# Editing a helical minibinder against a *Corticium candelabrum* phosphatase

The starting design is a 74-residue helical minibinder that rests its first and third helices against a largely loop-built surface of magnesium-dependent phosphatase 1-like isoform X1. The structures and binding effects described here all come from prediction, not laboratory measurement.

Target: MTLARRRNEPELIVFDLDYTLWPFWVDTHVSPPFKSDGKGGAYDRNNYHIELYPDVRDLLNELAEKEIKLAAASRTEAPAAAHDLLKELNMDNYFHYKEIYPGSKTAHFKSKLPFRFRAMSGVRYIDMLFFDDEQRNITDISRLGVTCALVHTGLTRHAFHTAMDEFIRTRQT

Starting binder: PKFEQEKALRQKRKDLIERLGDDPTAEEIIKSLIELIDFAVENNFSPEILIRHAKVFIKRFAGNPEFLKALLRQ

Predicted starting complex, target first:
Amino acid sequence: MTLARRRNEPELIVFDLDYTLWPFWVDTHVSPPFKSDGKGGAYDRNNYHIELYPDVRDLLNELAEKEIKLAAASRTEAPAAAHDLLKELNMDNYFHYKEIYPGSKTAHFKSKLPFRFRAMSGVRYIDMLFFDDEQRNITDISRLGVTCALVHTGLTRHAFHTAMDEFIRTRQT
Amino acid sequence: PKFEQEKALRQKRKDLIERLGDDPTAEEIIKSLIELIDFAVENNFSPEILIRHAKVFIKRFAGNPEFLKALLRQ
């Protein structure tokens, strides 16, 4: 049963990948290609076992039952590896939009190109919620009017609900 | 801790890559790689951590045959 989005919830939630959904830098700490472990994780070429942060899969499944759009944003130097890993983790179908390439996080959000989050989704910045582990990205994206949450130990249920509460607060007058 | 130090090396690498822009010469790429190595040495990063980040840098420019040639010293 698909749950409707509440009026005070974001229309688009954007997630960083590295140290937000998984505890490593995909361009640095793991070696493609990847192979599914059959249980929602993966192995890299050297048999390093890859797992999401503990709360991530369940949170994404819950969000997928709602009419909230989801996006992935990453500045990784290894876009092909990030895409391969999302596929092998069976994660790529959660995201309505993906912006995975080097450069500033601001480029992922701006409507200067036809495939940026605002241009692709039609969602206003004030209606977006963004999770990232890097303060530089939080600072840059908050200037656009996006509600941002800095995560320290990846995306947890606590961090998610705290950020959702802040989103709701900022929309009240 | 060591993660906060590795973040600094990662940021230095990313800043150097951004400075090179879209069409750097092999000479410019090598100078930037040396600058990354010097930064890591000056800040006492382990060889293992340095090699990880140098590999990322080199892979980014591996499509430039003059850079690969200069790097391999044929």
């Amino acid at each position: 049963m698909t749950l409707a989005r509440r009026r005070n919830e974001p229309e688009l939630i954007v997630f960083d990948l590295d140290y937000t959904l998984w505890p490593f830098w995909v361009d640095t700490h793991v070696s493609p290609p990847f192979k599914s472990d059959g249980k929602g994780g993966a192995y890299d070429r050297n048999n390093y076992h890859i797992e999401l942060y503990p709360d991530v899969r369940d949170l994404l499944n819950e969000l997928a039952e709602k009419e909230i759009k989801l996006a992935a944003a990453s500045r990784t130097e290894a876009p092909a590896a990030a895409h391969d890993l999302l596929k092998e983790l069976n994660m790529d179908n959660y995201f309505h939009y993906k912006e995975i390439y080097p450069g500033s996080k601001t480029a992922h959000f701006k409507s200067k190109l036809p495939f940026r989050f605002r241009a692709m989704s039609g969602v206003r910045y004030i209606d977006m919620l963004f999770f990232d582990d890097e303060q530089r990205n939080i600072t840059d994206i908050s200037r656009l009017g996006v509600t941002c949450a800095l995560v320290h130990t990846g995306l947890t249920r606590h961090a998610f609900h705290t950020a959702m509460d802040e989103f709701i607060r900022t929309r009240q007058t | 801790p060591k993660f906060e130090q590795e973040k600094a090396l990662r940021q230095k690498r990313k800043d150097l890559i951004e400075r090179l822009g879209d069409d750097p010469t092999a000479e410019e790429i090598i100078k930037s790689l040396i600058e990354l190595i010097d930064f890591a040495v000056e800040n006492n990063f382990s060889p293992e951590i340095l090699i990880r980040h140098a590999k990322v840098f080199i892979k980014r420019f591996a499509g430039n045959p003059e850079f690969l040639k200069a790097l391999l010293r044929q």

Helix 1 runs past the target's Trp25 and forms salt bridges with its Asp27 and Arg136, while helix 3 covers its Thr28 and Glu77. Throughout, edited residues are the binder's and their contact partners are the target's.

## Trial 1

The edits are Arg10 to His and Glu18 to Asp. Arg10 lies against Trp25, and Glu18 grazes Arg136. The variant is a better predicted binder and becomes the running best. His10 keeps the Trp25 contact, while Asp18 forms a salt bridge with Arg75. The new charge pair may explain the gain, though either edit could contribute.

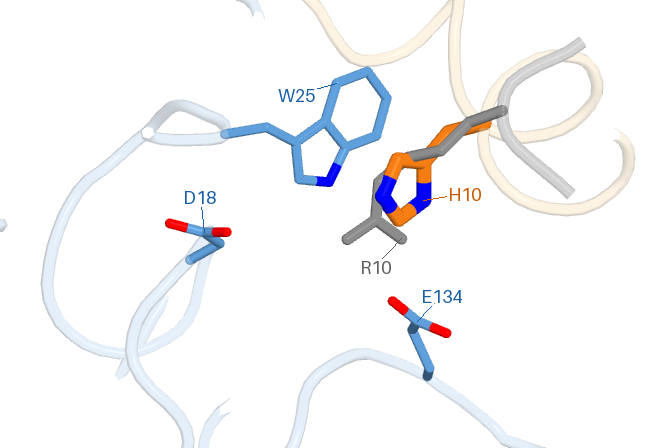
Arg10 to His near the target's Asp18, Trp25 and Glu134, with the old side chain gray, the new one orange and target residues blue. Here and below, any dashes link polar atoms that lie close in one sampled model; the text counts only contacts that most of the models share.

## Trial 2

Lys7 to Trp changes a neighbor of Trp25, and Val56 to His changes a residue nestled against Asp27, Thr28 and Glu77. Together they are predicted to be very harmful and are dropped. No reliable pose emerges; either ring may be too bulky for its site.

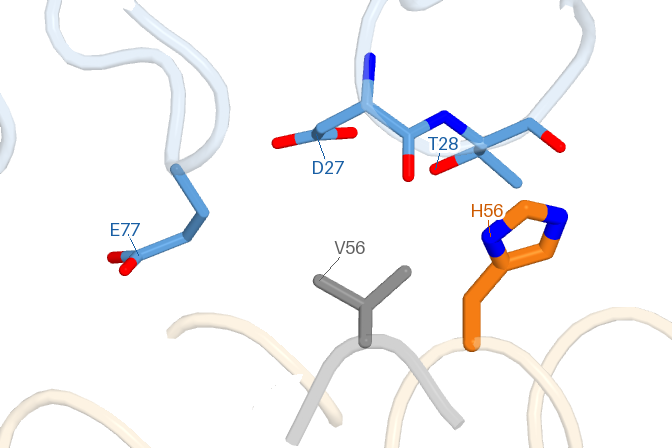
Val56 to His beside the target's Asp27, Thr28 and Glu77.

## Trial 3

Phe3 to Trp enlarges a ring touching Tyr19, and Glu4 to Ala trims a residue with no stable partner. The pair is predicted to be neutral and is not kept. Trp3 only brushes Tyr19, Ala4 stays free, and the binder's His10 gains a hydrogen bond to Trp25. The larger ring apparently adds no useful packing.

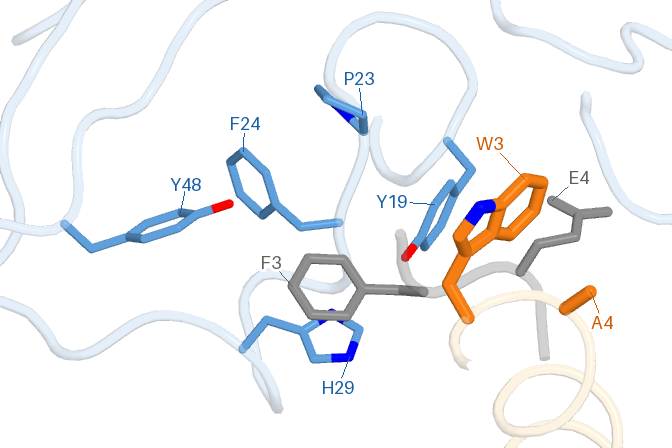
Phe3 to Trp and Glu4 to Ala, with the target's Tyr19, Phe24 and His29.

## Trial 4

Phe3 to Tyr comes with Arg52 to Leu. Phe3 contacts Tyr19, and Arg52 contacts Thr28 and His29. This design is far superior by the score and becomes the running best. Tyr3 meets both Tyr19 and Trp25 and hydrogen-bonds to Asp133, while Leu52 only skims Thr28 and His29. The hydroxyl plausibly anchors the ring, but its share cannot be separated from that of Leu52.

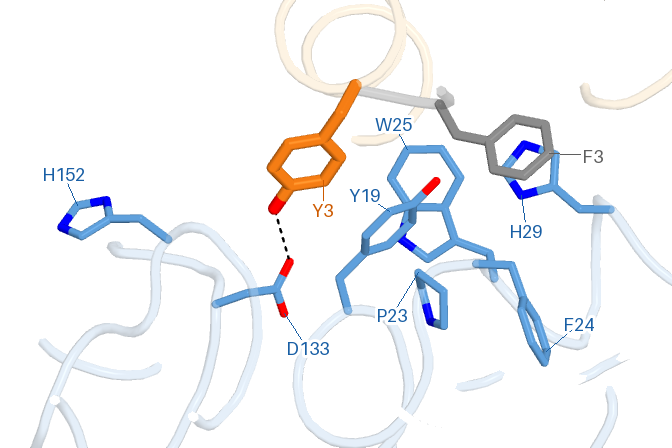
Phe3 to Tyr among the target's Tyr19, Trp25 and Asp133.

## Trial 5

Tyr3 to Trp alters the partner of Tyr19, Trp25 and Asp133; Val56 to Gln alters that of Asp27, Thr28 and Glu77. The result is a poorer predicted binder and is set aside. Trp3 retains only Tyr19, and Gln56 only Thr28. New hydrogen bonds to Asp27 elsewhere apparently cannot compensate.

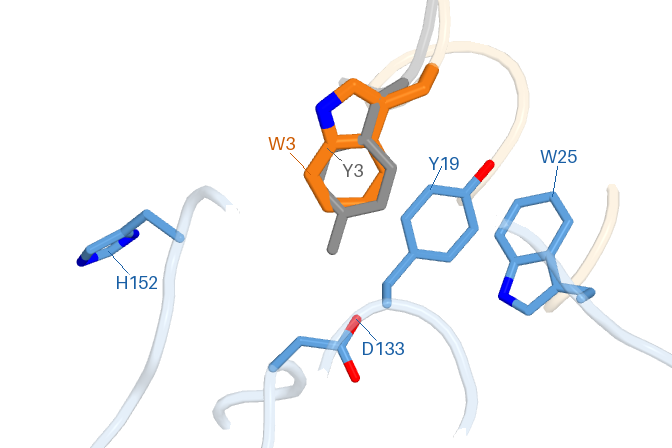
Tyr3 to Trp near the target's Tyr19, Trp25 and Asp133.

## Trial 6

Next come Glu6 to Gln and Arg13 to Ser. Glu6 lies against Trp25 and hydrogen-bonds to His29; Arg13 forms a salt bridge with Asp27 and a hydrogen bond with Thr28. The combination is predicted to be strongly deleterious and is discarded. The binder shifts, leaving Gln6 grazing Trp25 and Asp133, and Ser13 grazing His29. The lost polar links probably held helix 1 in register.

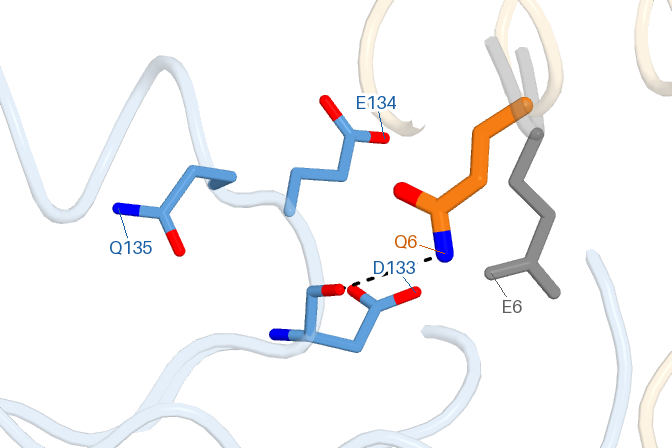
Glu6 to Gln near the target's Asp133, Glu134 and Gln135, with the old binder laid onto the new pose.

## Trial 7

His10 to Ala removes a ring from Trp25, and Asp18 to Gln neutralizes the partner of Arg75. The variant is far inferior by the score and is not adopted. Its placement is uncertain, perhaps because packing and a charge pair are sacrificed together.

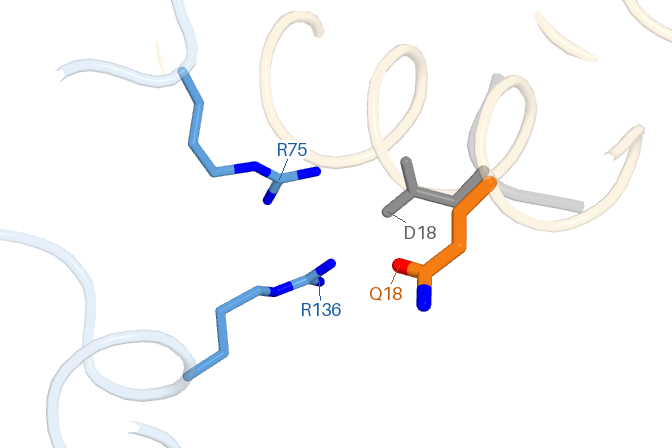
Asp18 to Gln near the target's Arg75 and Arg136, with the variant laid onto the earlier pose.

## Trial 8

Glu6 to Lys reverses the charge beside Trp25 and His29, and Ile17 to Leu reshapes a marginal contact with Glu77. These edits are predicted to be very harmful, so the running best stands. Leu17 meets Glu77 more fully, and the binder's Gln11 gains hydrogen bonds to Glu134 and Arg136. Lys6, however, keeps only Trp25, making the lost His29 bond the likelier cause.

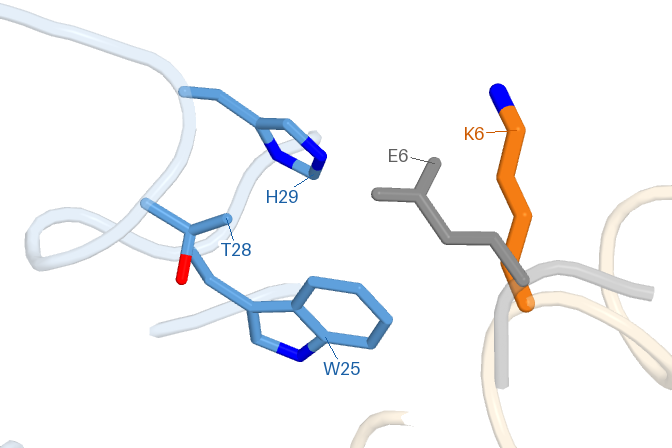
Glu6 to Lys beside the target's Trp25, Thr28 and His29.

## Trial 9

Lys7 to Arg is paired with Val56 to Ile. Lys7 hydrogen-bonds to the Asp133 backbone, and Val56 touches Asp27, Thr28 and Glu77. The pair gives a poorer predicted binder and is dropped. Arg7 adds salt bridges to Asp133 and Glu134, but Ile56 holds only Thr28. The binder's Asp18 also loses Arg75, and its His53 loses Trp25, suggesting that local gains come at the expense of the wider fit.

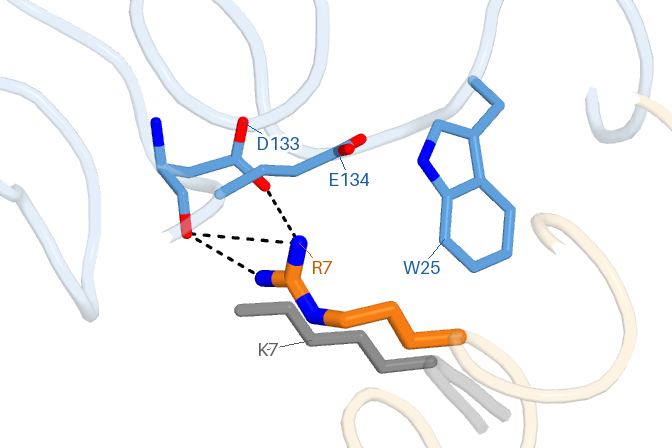
Lys7 to Arg beside the target's Trp25, Asp133 and Glu134.

## Trial 10

The edits are Lys14 to Glu and, on helix 2, Ile34 to Lys. Lys14 pairs with Glu134 but sits near the like-charged Arg75; Ile34 has no lasting target contact. The change is predicted to be beneficial and gives the new running best. Glu14 pairs with Arg136, though it lies near the acidic Glu134, and Lys34 remains off the interface. An acid may suit this arginine-flanked patch better, although an indirect effect of Lys34 is possible.

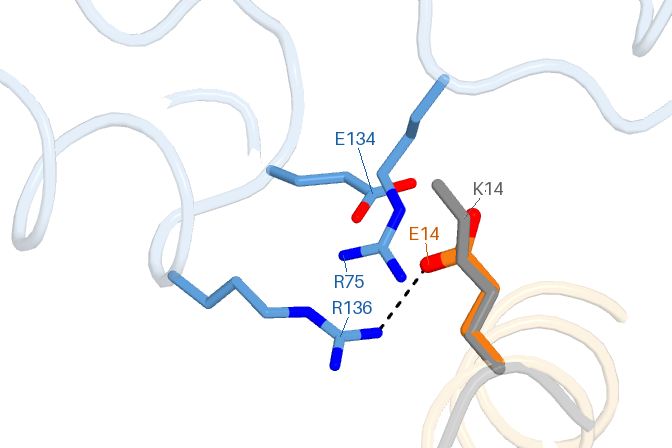
Lys14 to Glu among the target's Arg75, Glu134 and Arg136.

## Trial 11

Lys7 to Ile and His10 to Phe replace residues that hydrogen-bond to the Asp133 backbone and to Trp25, respectively. The result is a much poorer predicted binder and is discarded. There is no dependable pose to inspect, but neither hydrophobic side chain could supply those bonds.

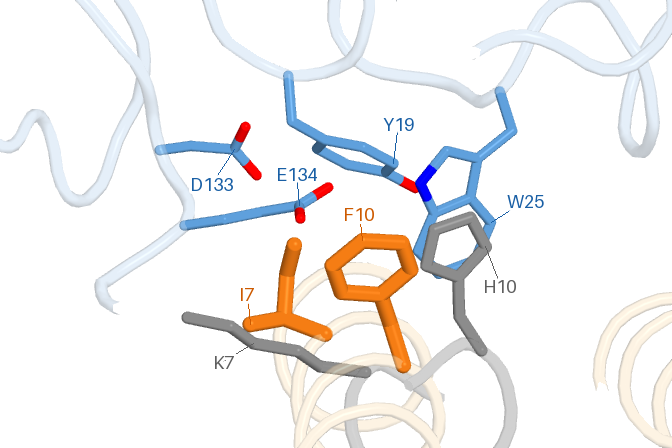
His10 to Phe and Lys7 to Ile near the target's Tyr19, Trp25, Asp133 and Glu134.

## Trial 12

Gln11 to Thr shortens a residue grazing Arg136, and Lys55 to Asn changes one with no regular partner. Both together are predicted to be harmless, without displacing the running best. Thr11 still grazes Arg136 and Asn55 stays free, as expected of peripheral positions.

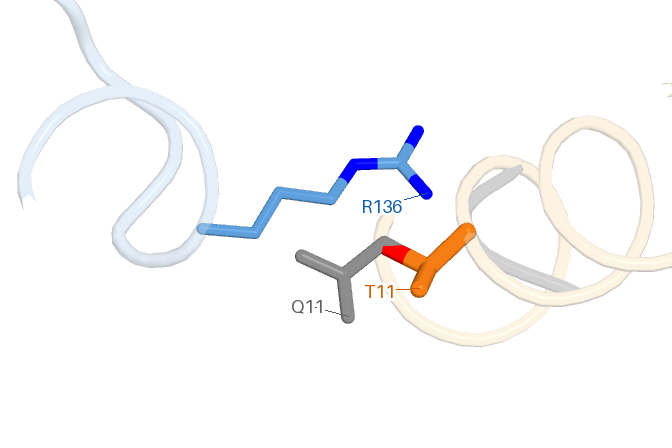
Gln11 to Thr beside the target's Arg136.

## Trial 13

Glu6 to Asp shortens the partner of Trp25 and His29, while Arg13 to Glu reverses the charge facing Asp27 and Thr28. The variant is far inferior by the score and is not kept. It cannot be placed with confidence. Glu13 would probably repel Asp27, and Asp6 may fall short of His29.

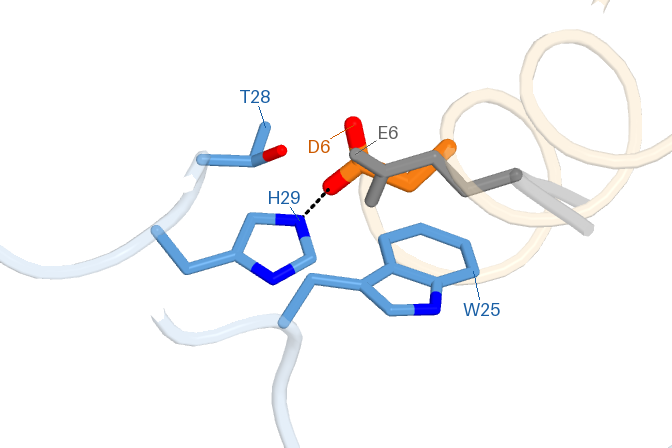
Glu6 to Asp near the target's Trp25, Thr28 and His29.

## Trial 14

Lys2 to His changes a residue without a stable contact, and His53 to Gln changes one lying against Trp25 and Thr28. The edits are predicted to be deleterious and are dropped. His2 stays free, Gln53 only brushes its partners, and the binder's Arg13 loses its hydrogen bond to Thr28. The flat histidine ring probably fits this surface better.

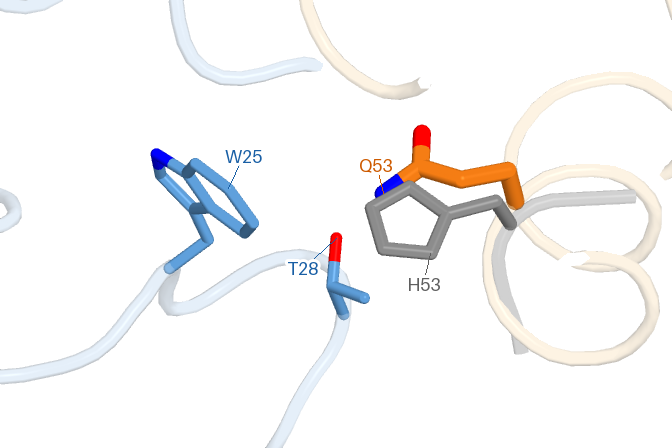
His53 to Gln beside the target's Trp25 and Thr28.

## Trial 15

Lys2 to Ser accompanies Ile17 to Lys. Lys2 has no steady partner, and Ile17 lightly touches Glu77. The variant is about level by the score, so the running best stays. Ser2 remains free and Lys17 forms a salt bridge with Glu77, but the binder's Glu14 loses its bridge to Arg136. The two effects may cancel.

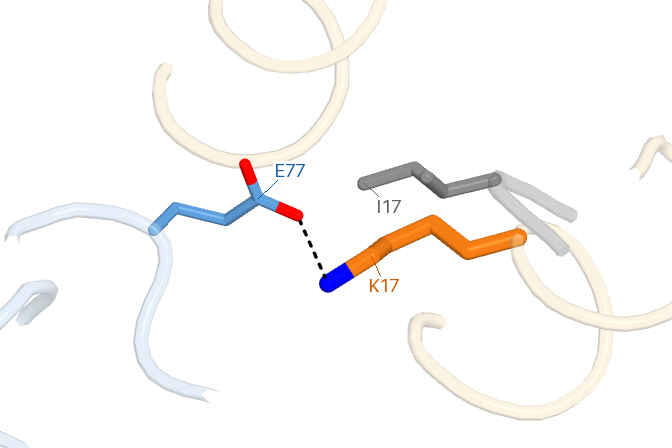
Ile17 to Lys beside the target's Glu77.

## Trial 16

Gln11 to Thr and Ile17 to Lys are combined, at positions that skim Arg136 and Glu77, respectively. The pair is predicted to be neutral and is not carried forward. Thr11 makes a backbone hydrogen bond with Arg136, and Lys17 pairs with Glu77 while approaching the like-charged Arg75. The binder's Glu14 again loses Arg136, suggesting another even exchange.

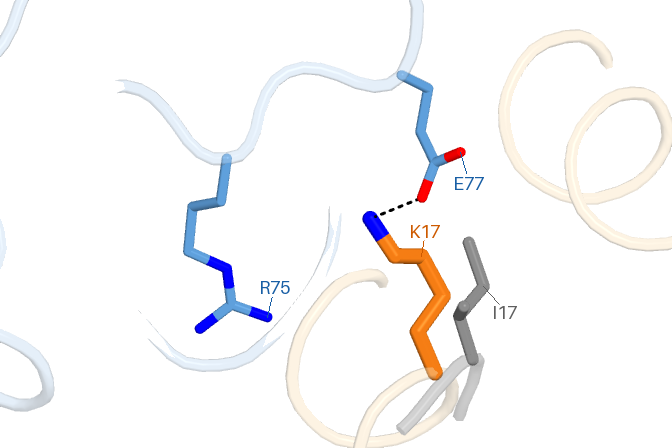
Ile17 to Lys near the target's Arg75 and Glu77.

## The final design

The overall best comes from trial 10 and carries Phe3 to Tyr, Arg10 to His, Lys14 to Glu, Glu18 to Asp, Ile34 to Lys and Arg52 to Leu. It is a far better predicted binder than the start, with a confidently modelled interface.

Final binder: PKYEQEKALHQKREDLIDRLGDDPTAEEIIKSLKELIDFAVENNFSPEILILHAKVFIKRFAGNPEFLKALLRQ

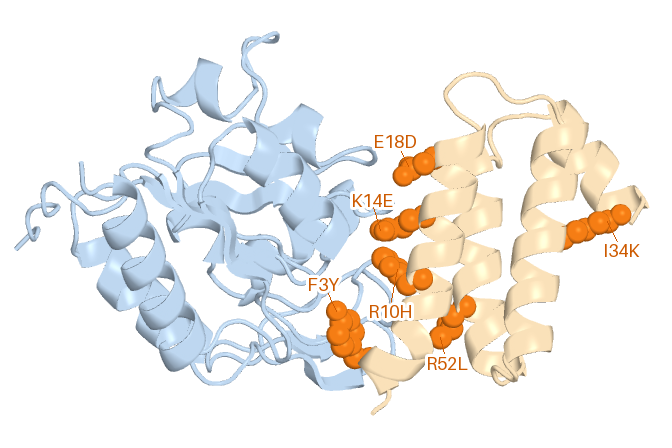
The final complex, with the target pale blue, the binder pale orange and the changed side chains as orange spheres.

## What this target wants

Because the edits came in pairs, preferences at single positions are inferences. Around the target's Trp25, the predictions favor rings with polar groups: the binder's Tyr3, which also reaches Asp133, and its His10 and His53. They favor keeping the binder's Glu6 for His29, Lys7 for the Asp133 backbone and Arg13 for Asp27 and Thr28. Farther along helix 1, acids at 14, 15 and 18 complement the target's Arg136 and Arg75. On helix 3, compact Val56 fits against the target's Asp27, Thr28 and Glu77, and the binder's Arg60 pairs with that glutamate.

The predictions argue against enlarging position 56, putting hydrophobic side chains at 7 and 10, or changing the charge or reach of 6 and 13. Positions 2, 4, 11, 17 and 55 appear more tolerant, but a new salt bridge seems to offer little when it costs an existing one.